Engineer: A phenylalanine stands out on the last strand of our target, an NAD-dependent epimerase/dehydratase family protein from Bacilli, possibly just one domain of it. The target sequence is: MKNILITGTNSYSRNSLSSWLTRYPDDYSIDTISLRDNAWKAKDFSYYDVVFHVAGIAHVSSDPNMEEEYYRVNRDLTIETAEKAKRDGAEQFIFMTVL

The binder is a nanobody, numbered sequentially along its chain, and it starts as: QVQLQESGGGLVQAGGSLRLSCAASGSTSSINLMGWYRQAPGKEREFVAGIFLNGRTNYADSVKGRFTISRDNAKNTVYLQMNSLKPEDTAVYYCAVNTIMVNIFKRPEESDFNYWGQGTQVTVSS

Co-folded model of the target and the binder:
């Protein structure tokens, strides 16, 4: 049994991965948490063996500044989340991009 | 698809320095890991250095303290600063990237890289 936390800002991406993993309920215990607000910073990641961090491709306007800000924010969130997962003792941090 | 273009190779005397660059183009929004490998004539390709999206780096023991890897995420470009070069550093240097899925806590393995450049020659004369 692996305890898995799925992180990310997009609920569709988190829920899609969660649905795929729950096909194997004897192998995985799955929680999800949004990174859109700051609540994840207070969550204790030490229960989890694996943190699955999912990022989506930006579907923003044609404004290059909005697109660049989206990717900058996602890079910063990935870094922050990975550092927290390491501090809290997760065995693995899997970074995955989903379309 | 991702295309990789290495540059910065050449001939240098022992003790000298070179800086390699590798620009990634194409579908670059998902580059999780960038790295450098090298292959000397008659030898197997070997890991030199890797850098994850979060900035964590790994180096082969033979280059620690002499080589520095860095990346510019805005330009999708990875760099290898090579100082205190030795004749045994002579090789073709290949840029490589991972665009699928990677464990950031684990040291890079060659199988993690799914796109490779054509290579740039580095020759260090004694």
């Amino acid at each position: 049994m692996k305890n898995i936390l799925i992180t990310g800002t997009n609920s569709y991406s988190r829920n899609s991965l969660s649905s795929w993993l729950t096909r194997y309920p004897d192998d995985y215990s799955i929680d999800t948490i949004s990174l859109r607000d700051n609540a994840w910073k207070a969550k204790d990641f030490s229960y989890y063996d694996v943190v699955f961090h999912v990022a989506g491709i930006a579907h923003v306007s044609s404004d290059p500044n909005m697109e660049e800000e989206y990717y900058r924010v996602n890079r910063d969130l990935t870094i922050e989340t990975a550092e927290k997962a390491k501090r809290d003792g997760a065995e693995q941090f899997i970074f995955m991009t989903v379309l | 698809q991702v295309q990789l273009q290495e540059s910065g190779g050449g001939l240098v005397q022992a003790g000298g320095s070179l800086r390699l660059s590798c620009a990634a183009s194409g579908s670059t929004s998902s580059i999780n890991l960038m790295g450098w490998y090298r292959q000397a004539p008659g030898k197997e390709r070997e890991f030199v250095a890797g850098i994850f999206l979060n900035g964590r780096t790994n180096y082969a023991d033979s280059v620690k303290g002499r080589f520095t890897i860095s990346r510019d995420n805005a330009k999708n470009t990875v760099y290898l600063q090579m100082n205190s070069l030795k004749p045994e550093d002579t090789a073709v240097y290949y840029c490589a990237v991972n665009t699928i899925m990677v464990n950031i806590f684990k040291r890079p393995e060659e199988s993690d890289f799914n796109y490779w450049g054509q290579g740039t020659q580095v020759t260090v004369s004694s």

Analyst: That residue is the target's F95. Every structure and binding effect here is computed from modelled interfaces, and none is measured. The starting nanobody has no reliable pose, and it is our first reference.

Engineer: Comment on whether N103→D, in CDR3, favours or disfavours binding.

Analyst: It favours predicted binding and becomes the reference. A defined pose appears, with D103 resting against the target's Q92 and hydrogen bonding to both that residue and the backbone of F93. Aspartate keeps asparagine's shape but carries a charge, so it may be a better acceptor for donors along this strand.

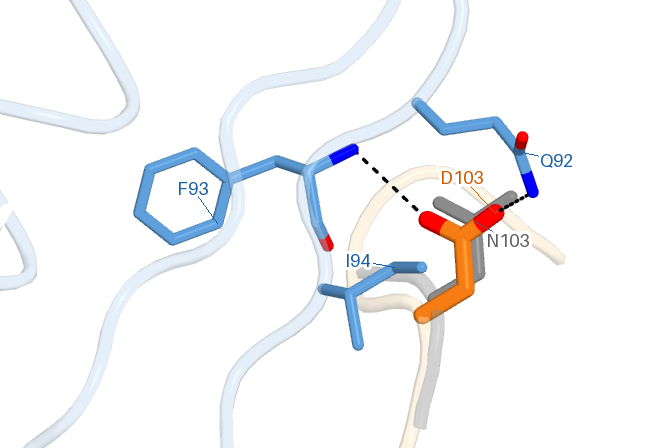
N103→D near target Q92, F93 and I94, with the old side chain gray, the new one orange and the target's residues blue. In every panel, a dashed line is a polar contact in that particular model; the discussion ignores those that don't recur across predictions.

Engineer: How does binding shift, if at all, with L53→I in CDR2?

Analyst: It isn't predicted to shift, so L53 stays. Leucine leans on the target's F95, whereas isoleucine only grazes R75 and T78 on a helix. That trade seems to matter little.

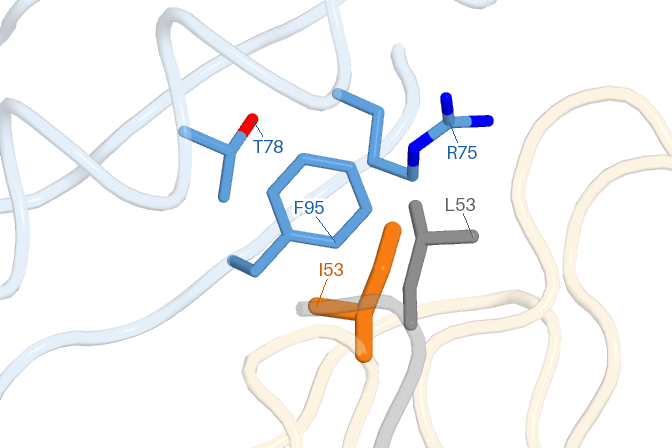
L53→I with target R75, T78 and F95.

Engineer: What happens if we go with F105→Y in CDR3?

Analyst: Predicted binding gets weaker, and we keep F105. Its ring nestles among the target's A85, K86, A90, E91, Q92 and F93, where a helix turns into the strand. Tyrosine yields no dependable pose, perhaps because its hydroxyl lacks room or a partner.

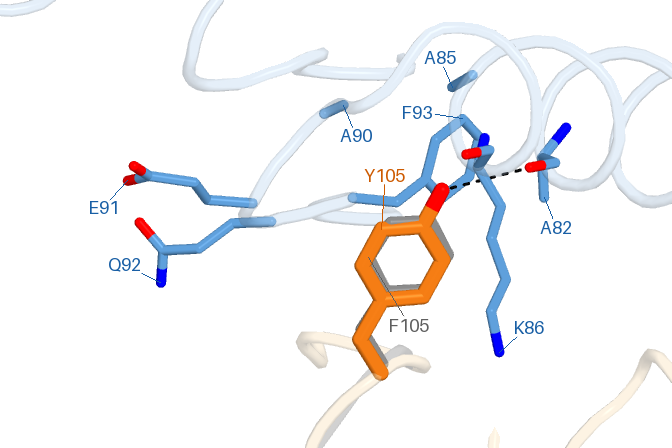
F105→Y amid target A85, K86, A90, E91, Q92 and F93.

Engineer: Which direction does affinity move with D103→I?

Analyst: Sharply downward in the prediction. The pose becomes uncertain, and isoleucine's side chain cannot form hydrogen bonds like aspartate's to the target's Q92 and F93.

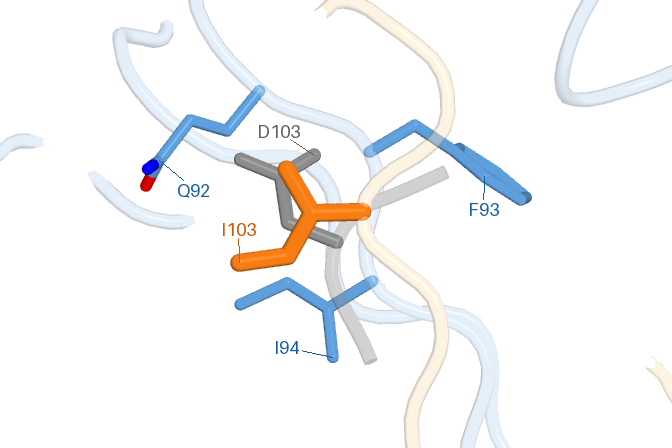
D103→I beside target Q92, F93 and I94.

Engineer: Does D103→L reduce affinity?

Analyst: Yes, predicted affinity falls a long way, again without a settled pose. Leucine branches like aspartate but is nonpolar, which suggests that shape alone is insufficient.

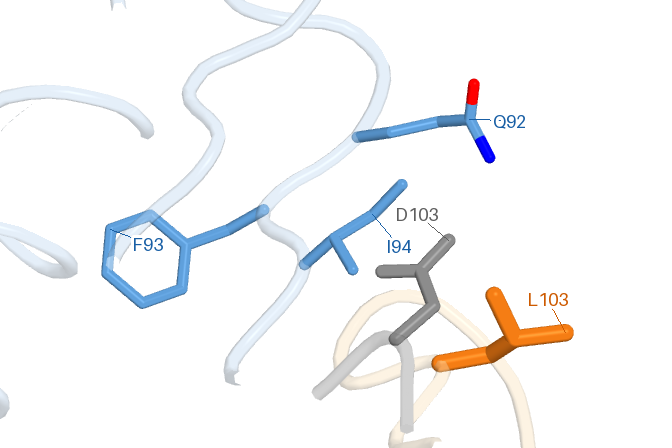
D103→L laid onto the earlier design's pose, with target Q92, F93 and I94.

Engineer: Does D103→Q improve recognition of the target?

Analyst: No, modelled recognition is far worse, and the placement is unreliable. Glutamine can hydrogen bond, but it is longer and neutral. Since asparagine also gives no firm pose, I infer that the carboxylate matters. D103 stays.

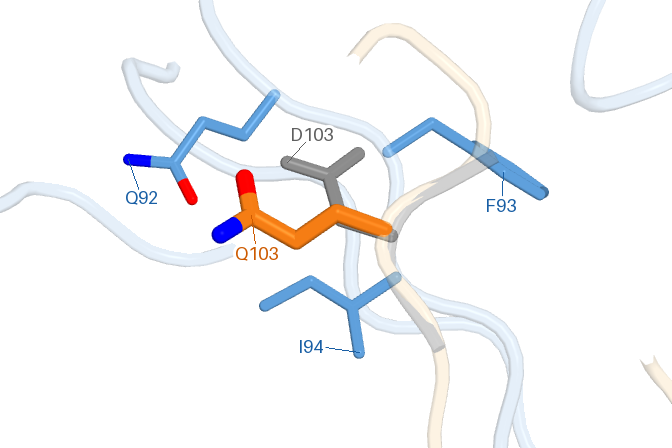
D103→Q next to target Q92, F93 and I94.

Engineer: Does I104→M, next along CDR3, favour or disfavour binding?

Analyst: It favours binding in the model, and the reference is now N103→D/I104→M. Both residues pair their backbone with the target's F93 and touch its side chain. Methionine also reaches F95, while the binder's L53 gains contact with the target's T78. A longer, flexible side chain probably fits better against these aromatic rings.

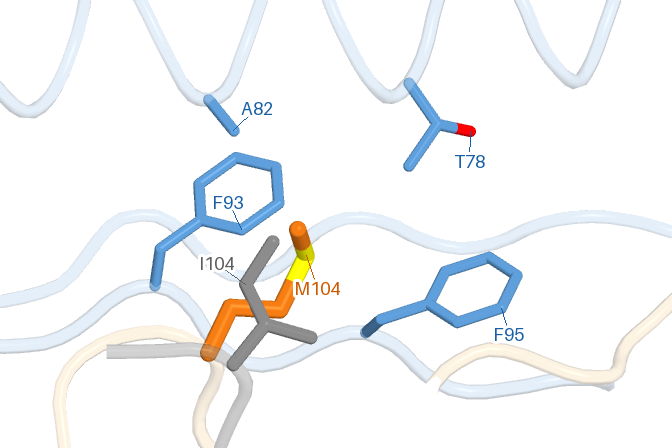
I104→M with target T78, A82, F93 and F95.

Engineer: Is there any shift with N32→I in CDR1?

Analyst: Predicted binding shifts downward, so N32 remains. Either residue touches the target's F95, but the variant loses the contact between binder L53 and target T78. The cost may come from that small rearrangement.

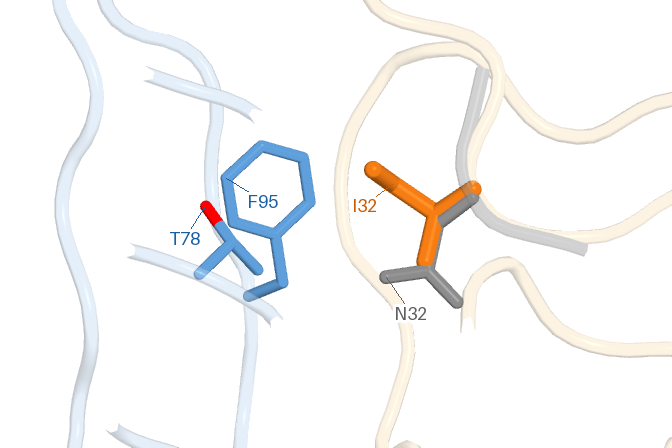
N32→I near target T78 and F95.

Engineer: What happens with I100→F in CDR3?

Analyst: Nothing really; computed binding is roughly unchanged, and I100 stays. The backbone hydrogen bond with the target's T97 persists, and the ring adds contact with M96 to no clear benefit. This position seems to work mainly through its backbone.

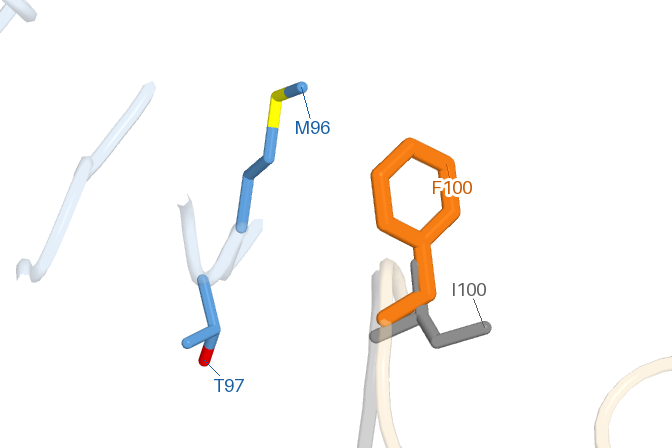
I100→F alongside target M96 and T97.

Engineer: Which way does affinity move with F105→V?

Analyst: Steeply downward, by prediction, and no trustworthy pose remains. Valine is probably too short to span the space from the target's A85 and K86 to F93, as phenylalanine does.

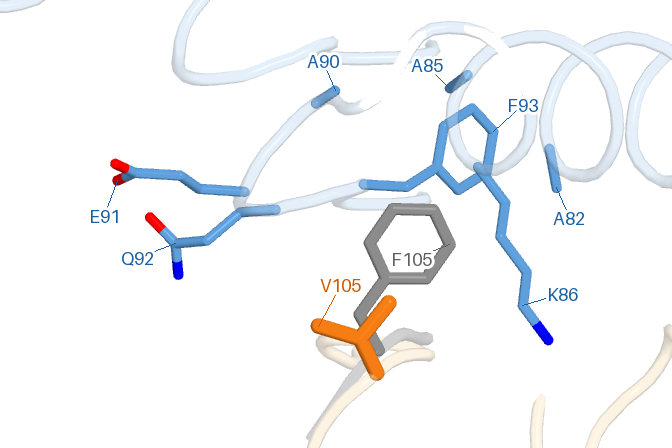
F105→V with target A85, K86, Q92 and F93.

Engineer: Does F105→I reduce affinity?

Analyst: Yes, a large drop is predicted, with the pose again unresolved. An extra carbon over valine doesn't replace the ring's contacts. Taken with tyrosine, this suggests a recess suited to a flat, wholly nonpolar ring. We retain F105.

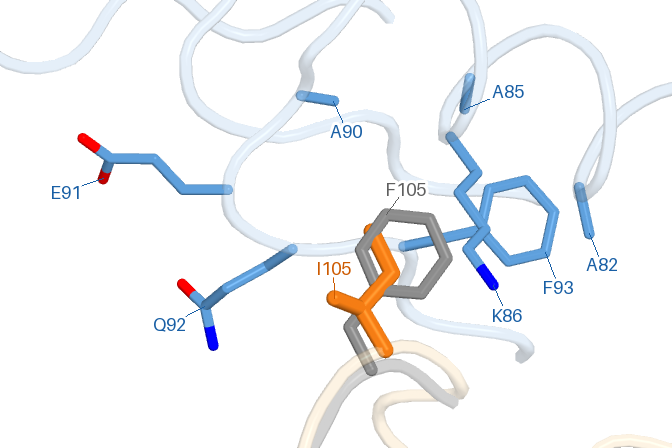
F105→I among target A85, K86, Q92 and F93.

Engineer: Does N32→F improve recognition?

Analyst: No, predicted recognition worsens greatly, and we keep N32. Asparagine sits against the target's F95, while phenylalanine leaves the nanobody without a convincing placement. A ring may be too bulky here.

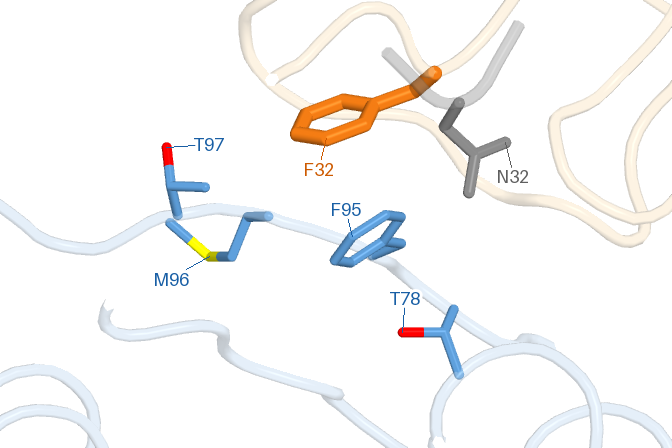
N32→F near target T78, F95, M96 and T97.

Engineer: Comment on whether S30→W, in CDR1, favours or disfavours binding.

Analyst: It strongly favours predicted binding and joins the reference. Serine touches only the target's T97. Tryptophan keeps that contact, adds A55, Y71, N74, R75 and F95, and hydrogen bonds to the backbone of G56. The indole apparently fills a hollow between helix and strands, with its NH available as a donor.

The binder's T99 also gains a backbone hydrogen bond to target T97. Binder S29 loses its packing with target Y71, as does binder F105 with target E91, but the gains evidently outweigh that.

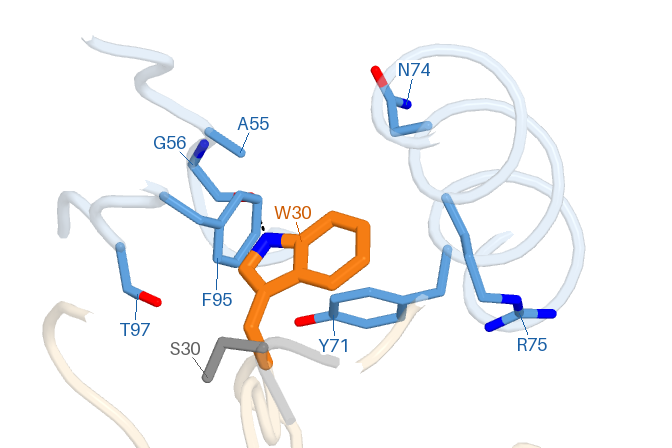
S30→W surrounded by target A55, G56, Y71, N74, R75, F95 and T97.

Engineer: With W30 present, how does binding shift with L53→I?

Analyst: No real shift is expected, so L53 is retained. Leucine now meets the target's R75, T78 and F95, and isoleucine keeps R75 and F95. Either aliphatic shape seems adequate.

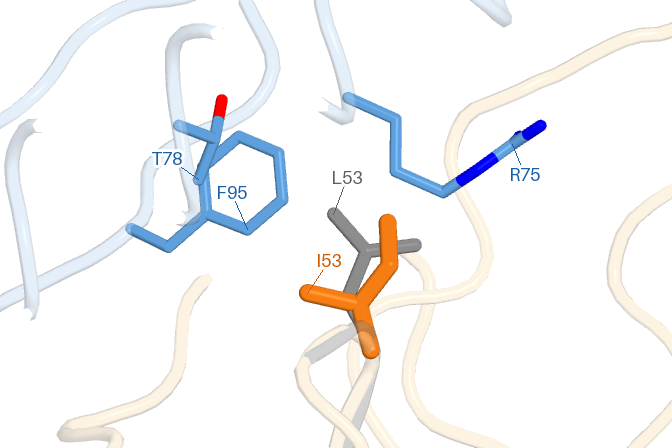
L53→I in the W30 background, with target R75, T78 and F95.

Engineer: What happens if we go with N54→L in CDR2?

Analyst: Modelled binding gets much weaker, so N54 stays. Both residues contact the target's I79, which might seem to suit leucine. However, the binder's W30 loses its hydrogen bond to target G56, and the binder's L53 and framework N73 both come away from target R75. Asparagine may support a loop shape that those contacts need.

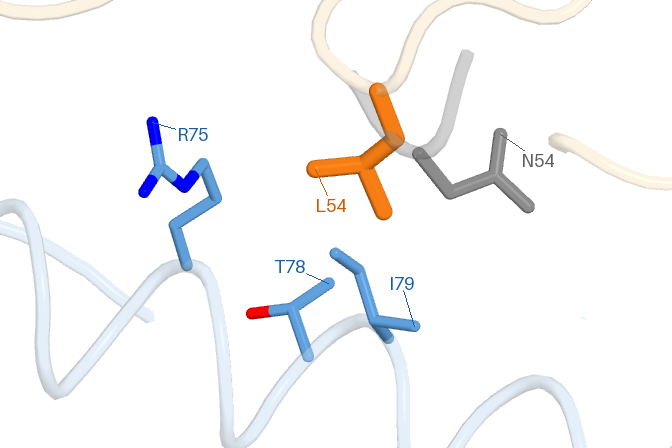
N54→L near target R75, T78 and I79.

Engineer: Which direction does affinity move with N32→I on this reference?

Analyst: Predicted affinity stays put, and so does the reference. Contact with the target's F95 holds, and binder D103 picks up target I94. The earlier penalty is absent, perhaps because W30 steadies the interface.

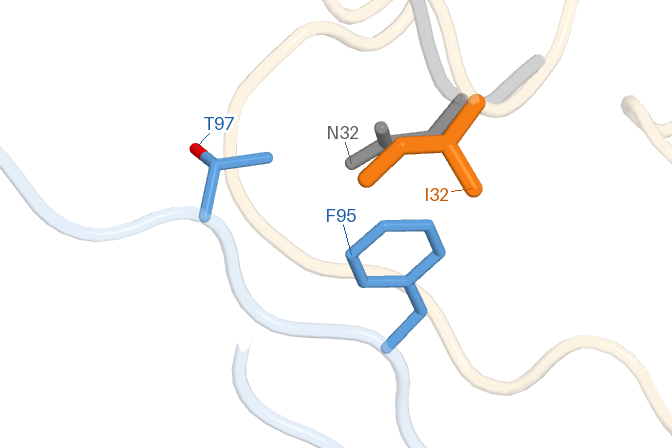
N32→I in the W30 background, with target F95 and T97.

Engineer: Does M101→V, in CDR3, reduce affinity?

Analyst: No, computed affinity is about the same, and M101 remains. Methionine lies against the target's F52, I94 and M96, while valine reaches only M96. The binder's W30 gains target I57, which may compensate, or methionine's extra reach may be worth little.

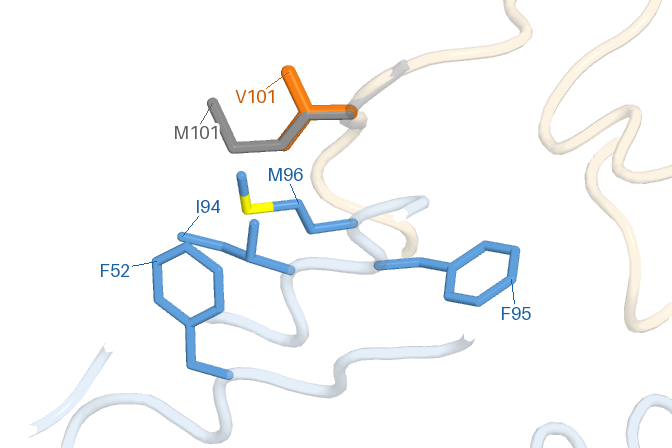
M101→V with target F52, I94, F95 and M96.

Engineer: Does S29→G, in CDR1, improve recognition?

Analyst: No; predicted recognition is unaffected, and we keep S29. Serine and glycine both merely brush the target's I57 and Y71, so there seems little to lose.

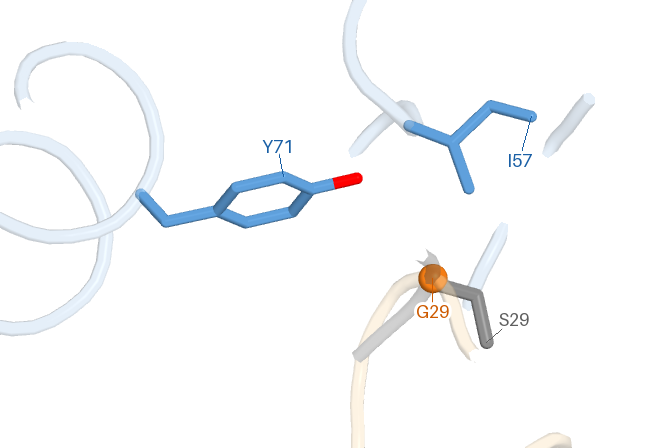
S29→G beside target I57 and Y71.

Engineer: Does N32→Y favour or disfavour binding?

Analyst: It heavily disfavours predicted binding, so N32 stays. Tyrosine keeps the target's F95, adds M96 and hydrogen bonds to T97, including its backbone, while binder F105 regains target E91. But the binder's T99 and I100 lose their backbone hydrogen bonds to T97, and W30 loses contact with it too. The ring seems to displace more valuable interactions, consistent with phenylalanine being too bulky here.

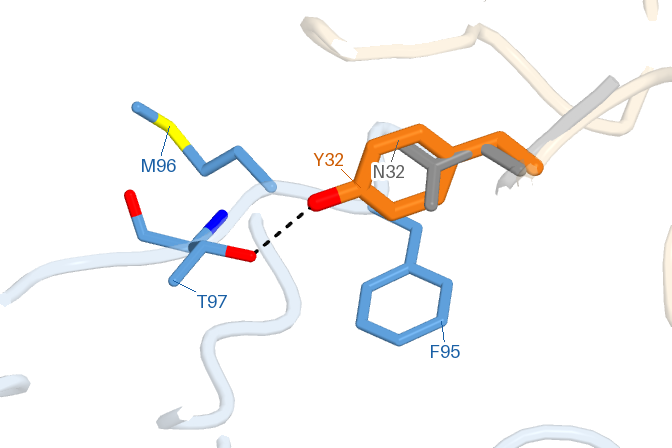
N32→Y against target F95, M96 and T97.

Engineer: Which design comes out best overall?

Analyst: S30→W/N103→D/I104→M, which is predicted to bind far better than the start, with a confidently modelled interface. Its sequence is: QVQLQESGGGLVQAGGSLRLSCAASGSTSWINLMGWYRQAPGKEREFVAGIFLNGRTNYADSVKGRFTISRDNAKNTVYLQMNSLKPEDTAVYYCAVNTIMVDMFKRPEESDFNYWGQGTQVTVSS

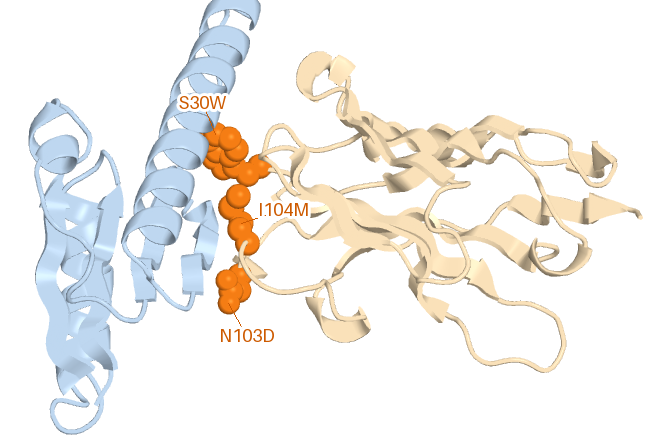
The final complex, with the target pale blue, the binder pale orange and the side chains that differ from the start as orange spheres.

Engineer: So what does this target want from a binder?

Analyst: The predictions favour a CDR3 that runs along the target's last strand, with the backbones of binder T99 and I100 bonding to T97, V102 to F95, and M104 to F93. On the binder, they favour aspartate at 103 for hydrogen bonds to Q92 and F93, flexible methionine at 104 against F93 and F95, and phenylalanine at 105 beside A85 and K86. Tryptophan at 30, between the target's helix and strands, brings the largest predicted gain.

Binder positions 29, 53, 100 and 101 tolerate the substitutions tried, without benefit, and asparagine is the safer choice at 32 and 54. The predictions argue against neutral residues at 103, tyrosine or branched aliphatics at 105, leucine at 54, and aromatic rings at 32, where added contacts can come at the expense of the backbone pairing.